Q: The target is an erythromycin esterase from Bacillaceae: MRQNIREEMESKGMELMEELQQQRFPDSKIYKIVLRTMENRVNYLKATLEKSFSKLFEYRDALMAKNLEFLAKEIYPNEKFIIWAHNMHISKNTSAKRLSAYKSFVENLSQTMKEKSFVLGLYAKEGKMLDYTGKEYPIKKLGKKHLESLLDHSPYQNSFIQCNGNWAQKKWRAYEGGAMPTSFVPAQQYDGILFFKYVSPAYFFDVSEKNREK

The starting design is a 67-residue minibinder: MIKSTKDEYGIEFYDDVEAIADFVDDDDDNDILIIGVESPEMEKYIKELKKAFKKPTPVLNIDDLDF

The predicted pose of the binder on its target:
Amino acid sequence: MRQNIREEMESKGMELMEELQQQRFPDSKIYKIVLRTMENRVNYLKATLEKSFSKLFEYRDALMAKNLEFLAKEIYPNEKFIIWAHNMHISKNTSAKRLSAYKSFVENLSQTMKEKSFVLGLYAKEGKMLDYTGKEYPIKKLGKKHLESLLDHSPYQNSFIQCNGNWAQKKWRAYEGGAMPTSFVPAQQYDGILFFKYVSPAYFFDVSEKNREK
Amino acid sequence: MIKSTKDEYGIEFYDDVEAIADFVDDDDDNDILIIGVESPEMEKYIKELKKAFKKPTPVLNIDDLDF
């Protein structure tokens, strides 16, 4: 762990320094990024020595939320961002979902940043996903009271839905990551939902090649 | 035009990424779009979504914020 963290920090620092030396950004912005990165890496190393695995996971989401706020306020104040993440990082109230006792990345955002954020959760009807070891597993079969069964009424294969109707004020069951049972009130967790009737495993391959096999 | 369909439960379904961009761009308070991604189908969706925004929109994985 400590050796891998050092290698990652050095690699990220070198990539940033190379990009900064190309002088594509004002010097004051480059200086701010470098200083913040160095401070963050020192504090993260200290945390790896002092904290349990679950506390490090919580620490990392808090760090990433602070870094987004830094980028949005100090580096790119006039741009919109798209942040993509596994669904586990994005719930607005993870304790109400009974999945975790710690705050998500989204929950760690400042109140101002939360008000400027539009959060989309992902759920799927069927297909396969990958576990952390790269092994495929099928999405579990849906029950009648599952959110995914409600959303399956869509005529579309892939749907965007706002969490703004009476249905979104009710508690629904769901499968987080297609496998972990949860229940939640959609409007308390997300601004909207992306619903896919079919998903395939996310390998490290080009998406175009996978789509040809479907 | 943005396609949508409303079902018997009052749920409005959109099949086009432009609907997301409209809701985010129409509200000055929606500067950040945060999206769950678990599949290659979603990665394609993000690419199309980036094209639908009117402003330059950096796309980051959450791991890019670990600096």
């Amino acid at each position: 762990m400590r050796q891998n963290i050092r290698e990652e920090m050095e690699s990220k620092g070198m990539e940033l320094m190379e990009e900064l030396q190309q002088q594509r950004f004002p010097d004051s912005k480059i200086y701010k990024i470098v200083l913040r990165t160095m401070e963050n890496r020192v504090n993260y190393l200290k945390a790896t020595l002092e904290k349990s695995f679950s506390k490090l996971f919580e620490y990392r989401d808090a760090l990433m939320a602070k870094n987004l706020e830094f980028l949005a306020k100090e580096i790119y104040p006039n741009e919109k961002f798209i942040i993509w993440a596994h669904n586990m990082h994005i719930s607005k109230n993870t304790s109400a979902k009974r999945l975790s006792a710690y705050k998500s990345f989204v929950e760690n955002l400042s109140q101002t940043m939360k008000e400027k954020s539009f959060v989309l959760g992902l759920y799927a009807k069927e297909g396969k996903m990958l576990d952390y070891t790269g092994k495929e597993y099928p999405i579990k079969k849906l029950g009648k009271k599952h959110l995914e069964s409600l959303l399956d009424h869509s005529p579309y294969q892939n749907s965007f839905i706002q969490c703004n109707g009476n249905w979104a004020q009710k508690k629904w069951r769901a499968y987080e990551g297609g496998a972990m049972p949860t229940s939640f009130v959609p409007a308390q967790q997300y601004d909207g939902i992306l619903f896919f009737k079919y998903v395939s495993p996310a390998y490290f391959f080009d998406v175009s090649e996978k789509n040809r096999e479907k | 035009m943005i396609k949508s369909t409303k079902d018997e439960y009052g749920i409005e379904f959109y099949d086009d990424v432009e609907a997301i961009a409209d809701f985010v761009d129409d509200d000055d308070d929606n500067d950040i779009l945060i999206i769950g991604v678990e599949s290659p189908e979603m990665e394609k969706y993000i690419k199309e979504l980036k094209k639908a925004f009117k402003k330059p929109t950096p796309v980051l994985n959450i791991d890019d914020l670990d600096f």

Where do they meet?

A: Binder strands pair with target strands around Phe81–Ala85, Phe118–Leu120 and Phe160. The binder's second helix lies near target Trp84 and Phe196, and its tail near Arg60 and Asn67. All structures and binding outcomes here are computed, with no experiment behind them.

Q: The starting design is our reference for F13Y, E48Q and V59I. Binder Phe13 sits among target Leu151, His153, Tyr156 and Ile161, Val59 touches Ile82, and Glu48 has no steady partner. Is this variant predicted to bind worse?

A: No, about equally. Tyr13 keeps most of that packing and hydrogen-bonds to target Leu150's backbone, while Ile59 still meets Ile82. These conservative mutations seem to preserve the fit.

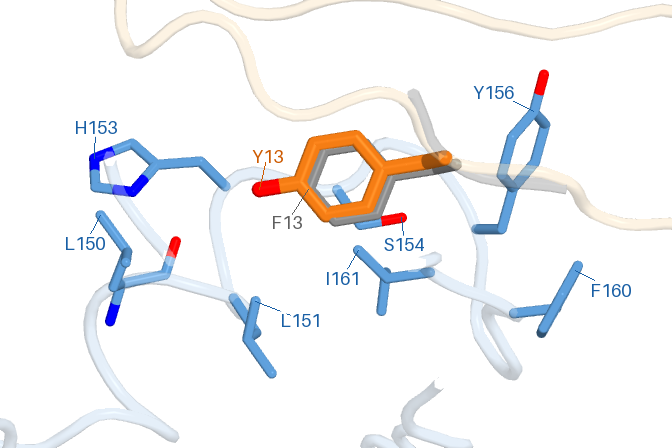
F13Y near target Leu150, His153 and Tyr156, with the old side chain gray, the new one orange and target residues blue. Only one of the repeated predictions is pictured each time, with dashes for its possible hydrogen bonds; the text follows the consensus of the predictions, so the two can differ.

Q: Binder Glu12 grazes target Phe160 and Ile161, and Asn30 grazes Lys116. What's the predicted verdict on E12Q with N30D?

A: Indifferent: no real change. Gln12 stays peripheral, and Asp30's backbone hydrogen-bonds to target Lys80 without evident benefit.

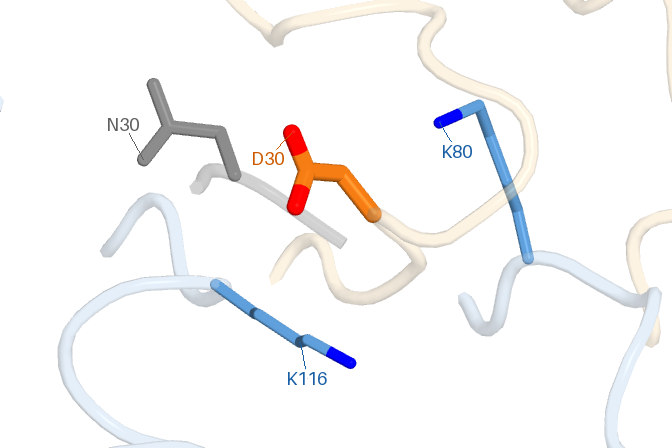
N30D near target Lys80 and Lys116, with the old binder laid onto the new pose.

Q: Binder Asn61 hydrogen-bonds to target Trp84's backbone, Leu65 packs against Met64, Leu68 and Phe105, and Phe67 against Phe70 and Leu71. Can N61F, L65Q and F67S be regarded as beneficial?

A: No, they are predicted to be detrimental. Phe61 loses the hydrogen bond, Gln65 only brushes target Arg60, and Ser67 has no steady partner. Losing the tail's hydrophobic anchors is the likely cost.

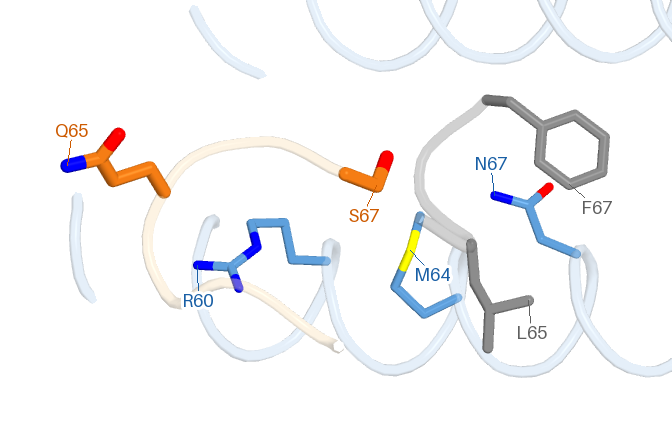
F67S and L65Q near target Arg60, Met64 and Asn67, with the old binder overlaid on the new pose.

Q: Binder Leu60 rests on target Phe81 and Ile83, and Asp66 forms salt bridges with Arg41 and Arg60. Tighter or looser binding after L60I and D66F?

A: Neither, in the prediction. Ile60 keeps the same contacts. Phe66 lies against target Tyr44, Leu63 and Met64, perhaps making up for the lost salt bridges.

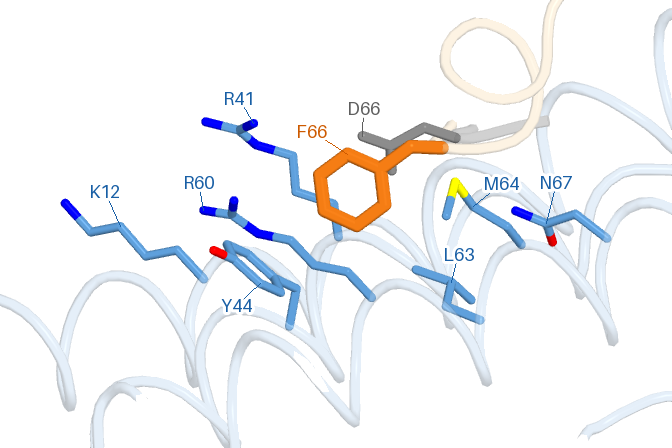
D66F among target Arg41, Tyr44, Arg60 and Met64.

Q: Binder Asn30 skims target Lys116, and Glu41 hydrogen-bonds to Ser200. Claim: N30D with E41Q binds better than the reference. Agree or disagree?

A: Disagree; it's modelled as about equal. Asp30 again reaches target Lys80, and Gln41 bonds to Tyr198's backbone instead, apparently an even trade.

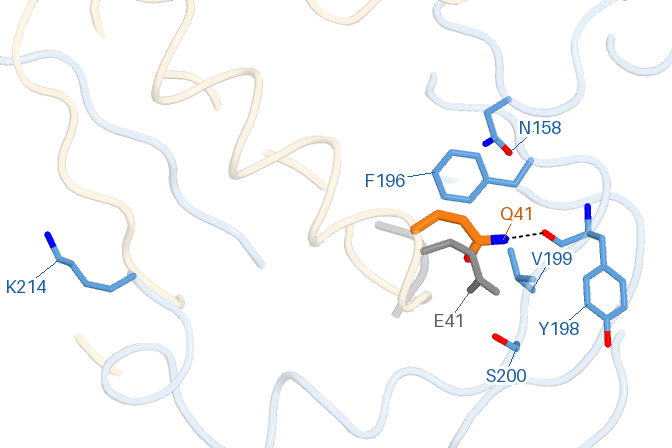
E41Q near target Phe196, Tyr198 and Ser200.

Q: In the paired strands, binder Leu33 packs against target Ile82, Phe118 and Leu120, and Pro58 against Glu79 and Phe81. Will L33I with P58V bind worse?

A: No, it's predicted to bind better, and becomes the reference. Ile33 keeps its backbone pairing but packs less. Val58 adds contact with target Tyr76 and a backbone hydrogen bond to Lys80. Both newcomers favor strands, and valine supplies the backbone NH that proline lacks, so better pairing is plausible.

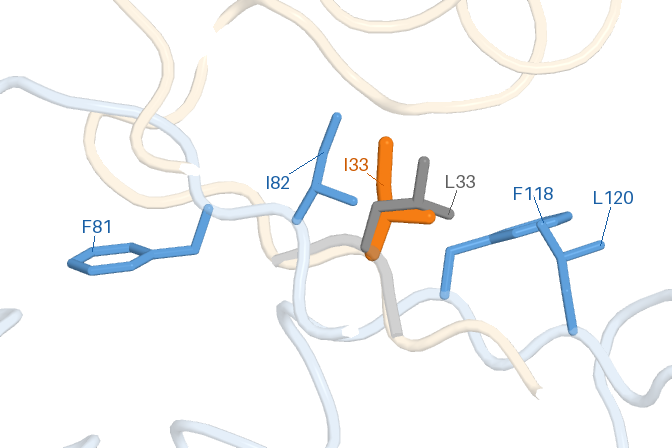
L33I near target Ile82, Phe118 and Leu120.

Q: Binder Glu12 lightly touches target Phe160, Asp15 rests on Tyr156, and Asp25's backbone bonds to Lys80. What's the verdict on E12K, D15N and D25E?

A: No real change is predicted. All keep their contacts, suggesting that charge matters little at 12 and 15.

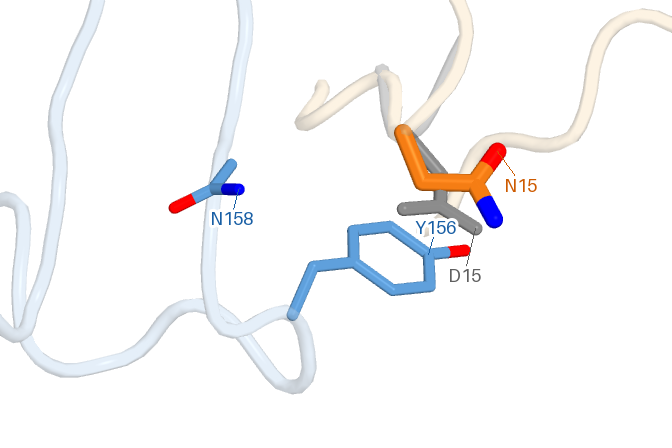
D15N beside target Tyr156 and Asn158.

Q: Binder Phe23 contacts target Phe160 and Gln162, Ile35 contacts Leu120, and Asp66 pairs with Arg41 and Arg60. Are F23T, I35V and D66Q beneficial?

A: No, they are computed to be inconsequential. Thr23 shifts to target Phe118, Val35 keeps its strand pairing and packing, and Gln66 hydrogen-bonds to Arg60. The salt bridges look dispensable.

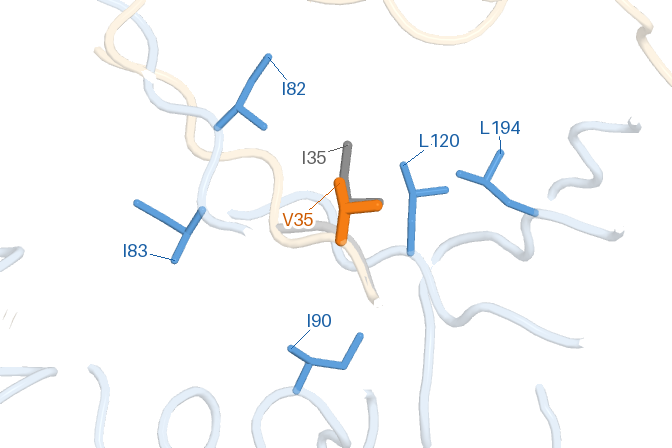
I35V near target Ile83 and Leu120.

Q: Binder Pro40 sits against target Pro201 and Ala202, Phe53 against Lys80 and Ile82, and Asn61 bonds to Trp84's backbone. Tighter or looser after P40K, F53L and N61S?

A: Tighter, by prediction, so this is the new reference. Lys40 makes a backbone hydrogen bond with target Ser200, while Leu53 and Ser61 retain packing on Ile82 and Trp84. Replacing proline may enable that bond, though no mutation can be credited alone.

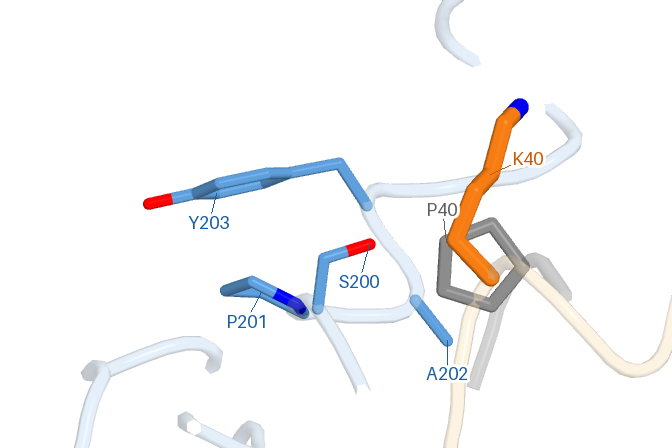
P40K beside target Ser200, Pro201 and Ala202.

Q: Binder Phe13 fills the patch around target Leu151 and Ile161, and Met42 touches Leu122, Leu194 and Phe196. Claim: F13D with M42L beats the reference. Agree or disagree?

A: Disagree; it's expected to bind worse. Asp13 retains only target Tyr156, and Leu42 only Phe196. A small carboxylate probably cannot cover a patch that suits either aromatic ring, and leucine may lack methionine's flexible reach.

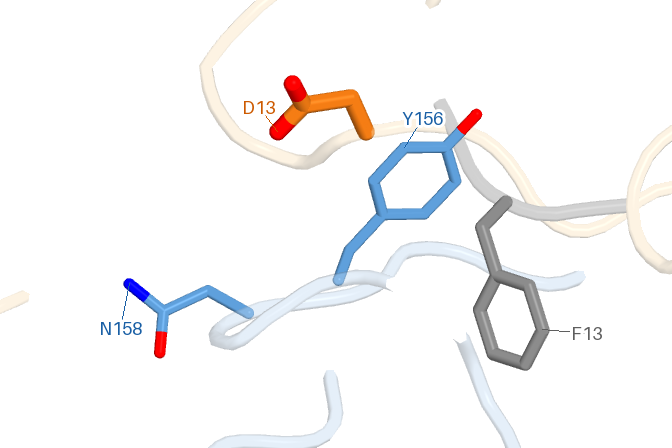
F13D near target Tyr156 and Asn158, with the old binder laid onto the new pose.

Q: Binder Ala19 lies against target Phe160, and Ile46 against Trp84. Is the A19F, I46D variant going to bind worse?

A: Yes, far worse in the prediction. Phe19 hardly reaches target Phe160. Asp46 hydrogen-bonds to Trp84, but that probably cannot repay burying a charge in hydrophobic surroundings. The bulk at 19 may also contribute.

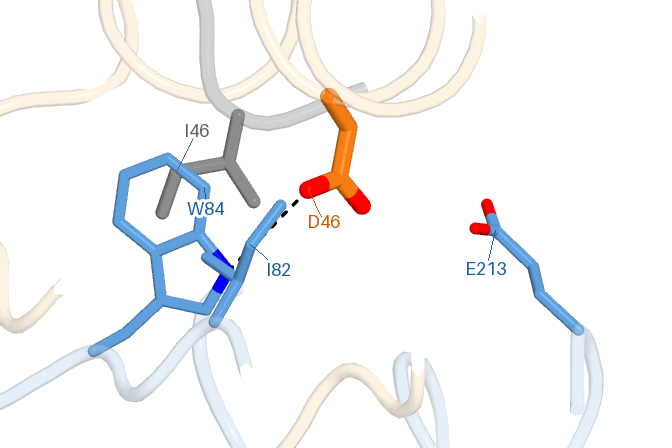
I46D near target Ile82 and Trp84.

Q: Binder Asn30's backbone now bonds to target Lys80, Val37 contacts Trp84, Ala85 and His86, and Lys44 has no steady partner. What's the verdict on N30L, V37A and K44E?

A: Favorable: stronger predicted binding, and all are carried into the reference. Leu30 adds packing against target Lys116 and Phe118, a plausible source of the gain. Ala37 stays on Trp84 and Ala85 but loses the His86 bond, and Glu44 remains free.

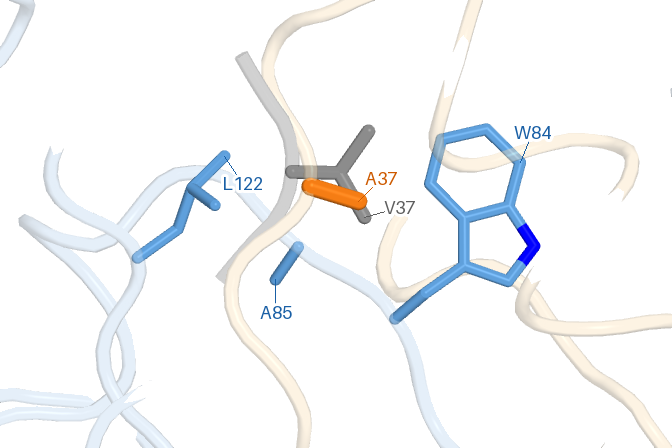
V37A near target Trp84, Ala85 and Leu122.

Q: Binder Tyr9 touches target Leu150 and His153, Lys47 has no lasting contact, and Asp66 bridges to Arg41 and Arg60. Can Y9K, K47L and D66S be called beneficial?

A: No, their predicted effect is negligible. Lys9 keeps target Leu150, Leu47 meets Lys210, and Ser66 hydrogen-bonds to Arg60. Position 66 again appears permissive.

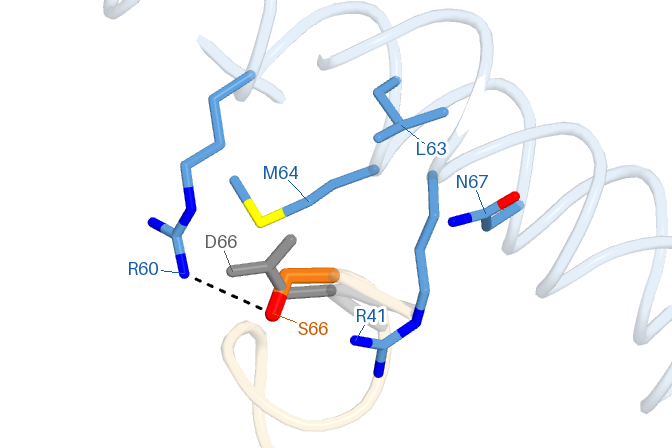
D66S near target Arg41, Arg60 and Met64.

Q: Binder Glu41 bonds to target Ser200, Met42 nestles against Leu122, Leu194 and Phe196, and Glu43 bonds to Asp206's backbone. Tighter or looser after E41S, M42F and E43K?

A: Looser, as modelled. Ser41 and Lys43 lose those bonds and make only glancing contact, while Phe42 loses target Leu194. Together they probably loosen this helix's hold.

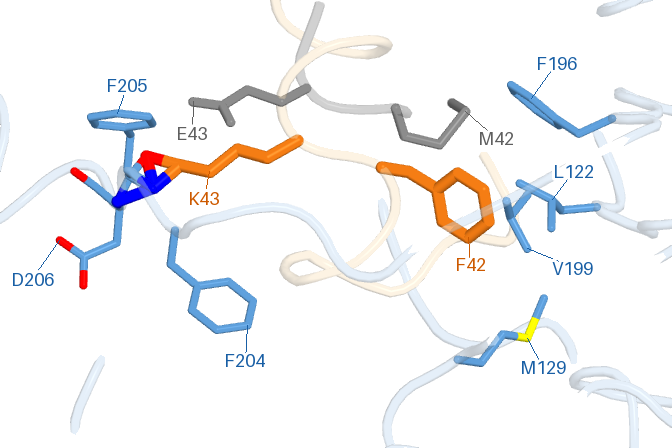
M42F and E43K near target Leu122, Phe196, Phe205 and Asp206.

Q: Binder Leu30 packs against target Lys116 and Phe118, Leu60 against Phe81 and Ile83, and Phe67 against Arg36, Phe70 and Leu71, among others. Claim: L30H, L60V and F67L improve binding. Agree or disagree?

A: Disagree; the prediction is about equal. His30 keeps leucine's contacts and adds target Ser117, Val60 holds Ile83, and Leu67 holds Asn67 and Phe70. Smaller hydrophobic side chains seem sufficient at 60 and 67.

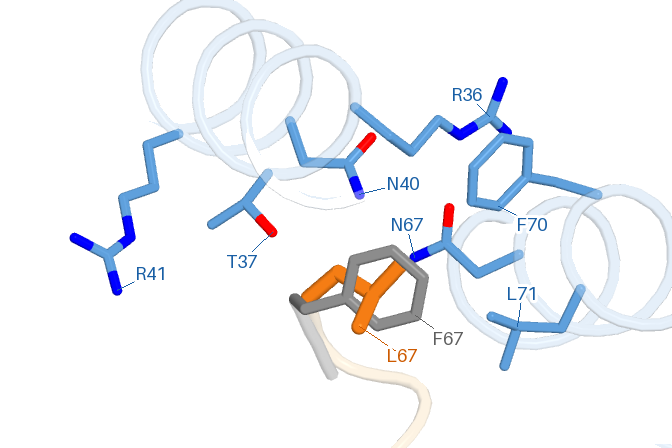
F67L near target Arg36, Asn67, Phe70 and Leu71.

Q: Which design is best overall?

A: The reference from round twelve, predicted to bind far better than the start, with a confidently modelled interface. It carries N30L, L33I, V37A, P40K, K44E, F53L, P58V and N61S: MIKSTKDEYGIEFYDDVEAIADFVDDDDDLDIIIIGAESKEMEEYIKELKKALKKPTVVLSIDDLDF

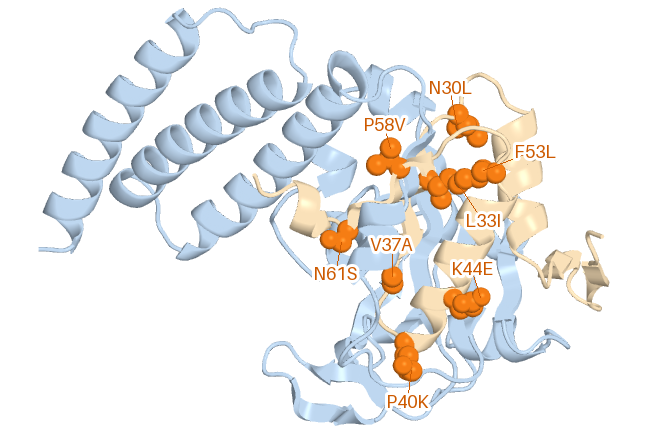
The final complex, with the target pale blue, the binder pale orange and side chains that differ from the start as orange spheres.

Q: What does this target want from a binder?

A: The predictions favor hydrophobic strands at binder positions 32–35 and 58–60, paired with target Lys80–Ala85 and Phe118–Leu120, and residues able to donate backbone hydrogen bonds at 40 and 58. They favor an aromatic ring at binder 13, leucine or histidine at 30, methionine at 42, hydrophobic residues at 46, 65 and 67, and long polar side chains at 41 and 43. Positions 12, 15 and 66 look tolerant.

They argue against aspartate at 13 or 46, a polar replacement for the tail's anchors, and possibly bulk at 19 or 61. Because the mutations come in groups, each single-position preference remains an inference.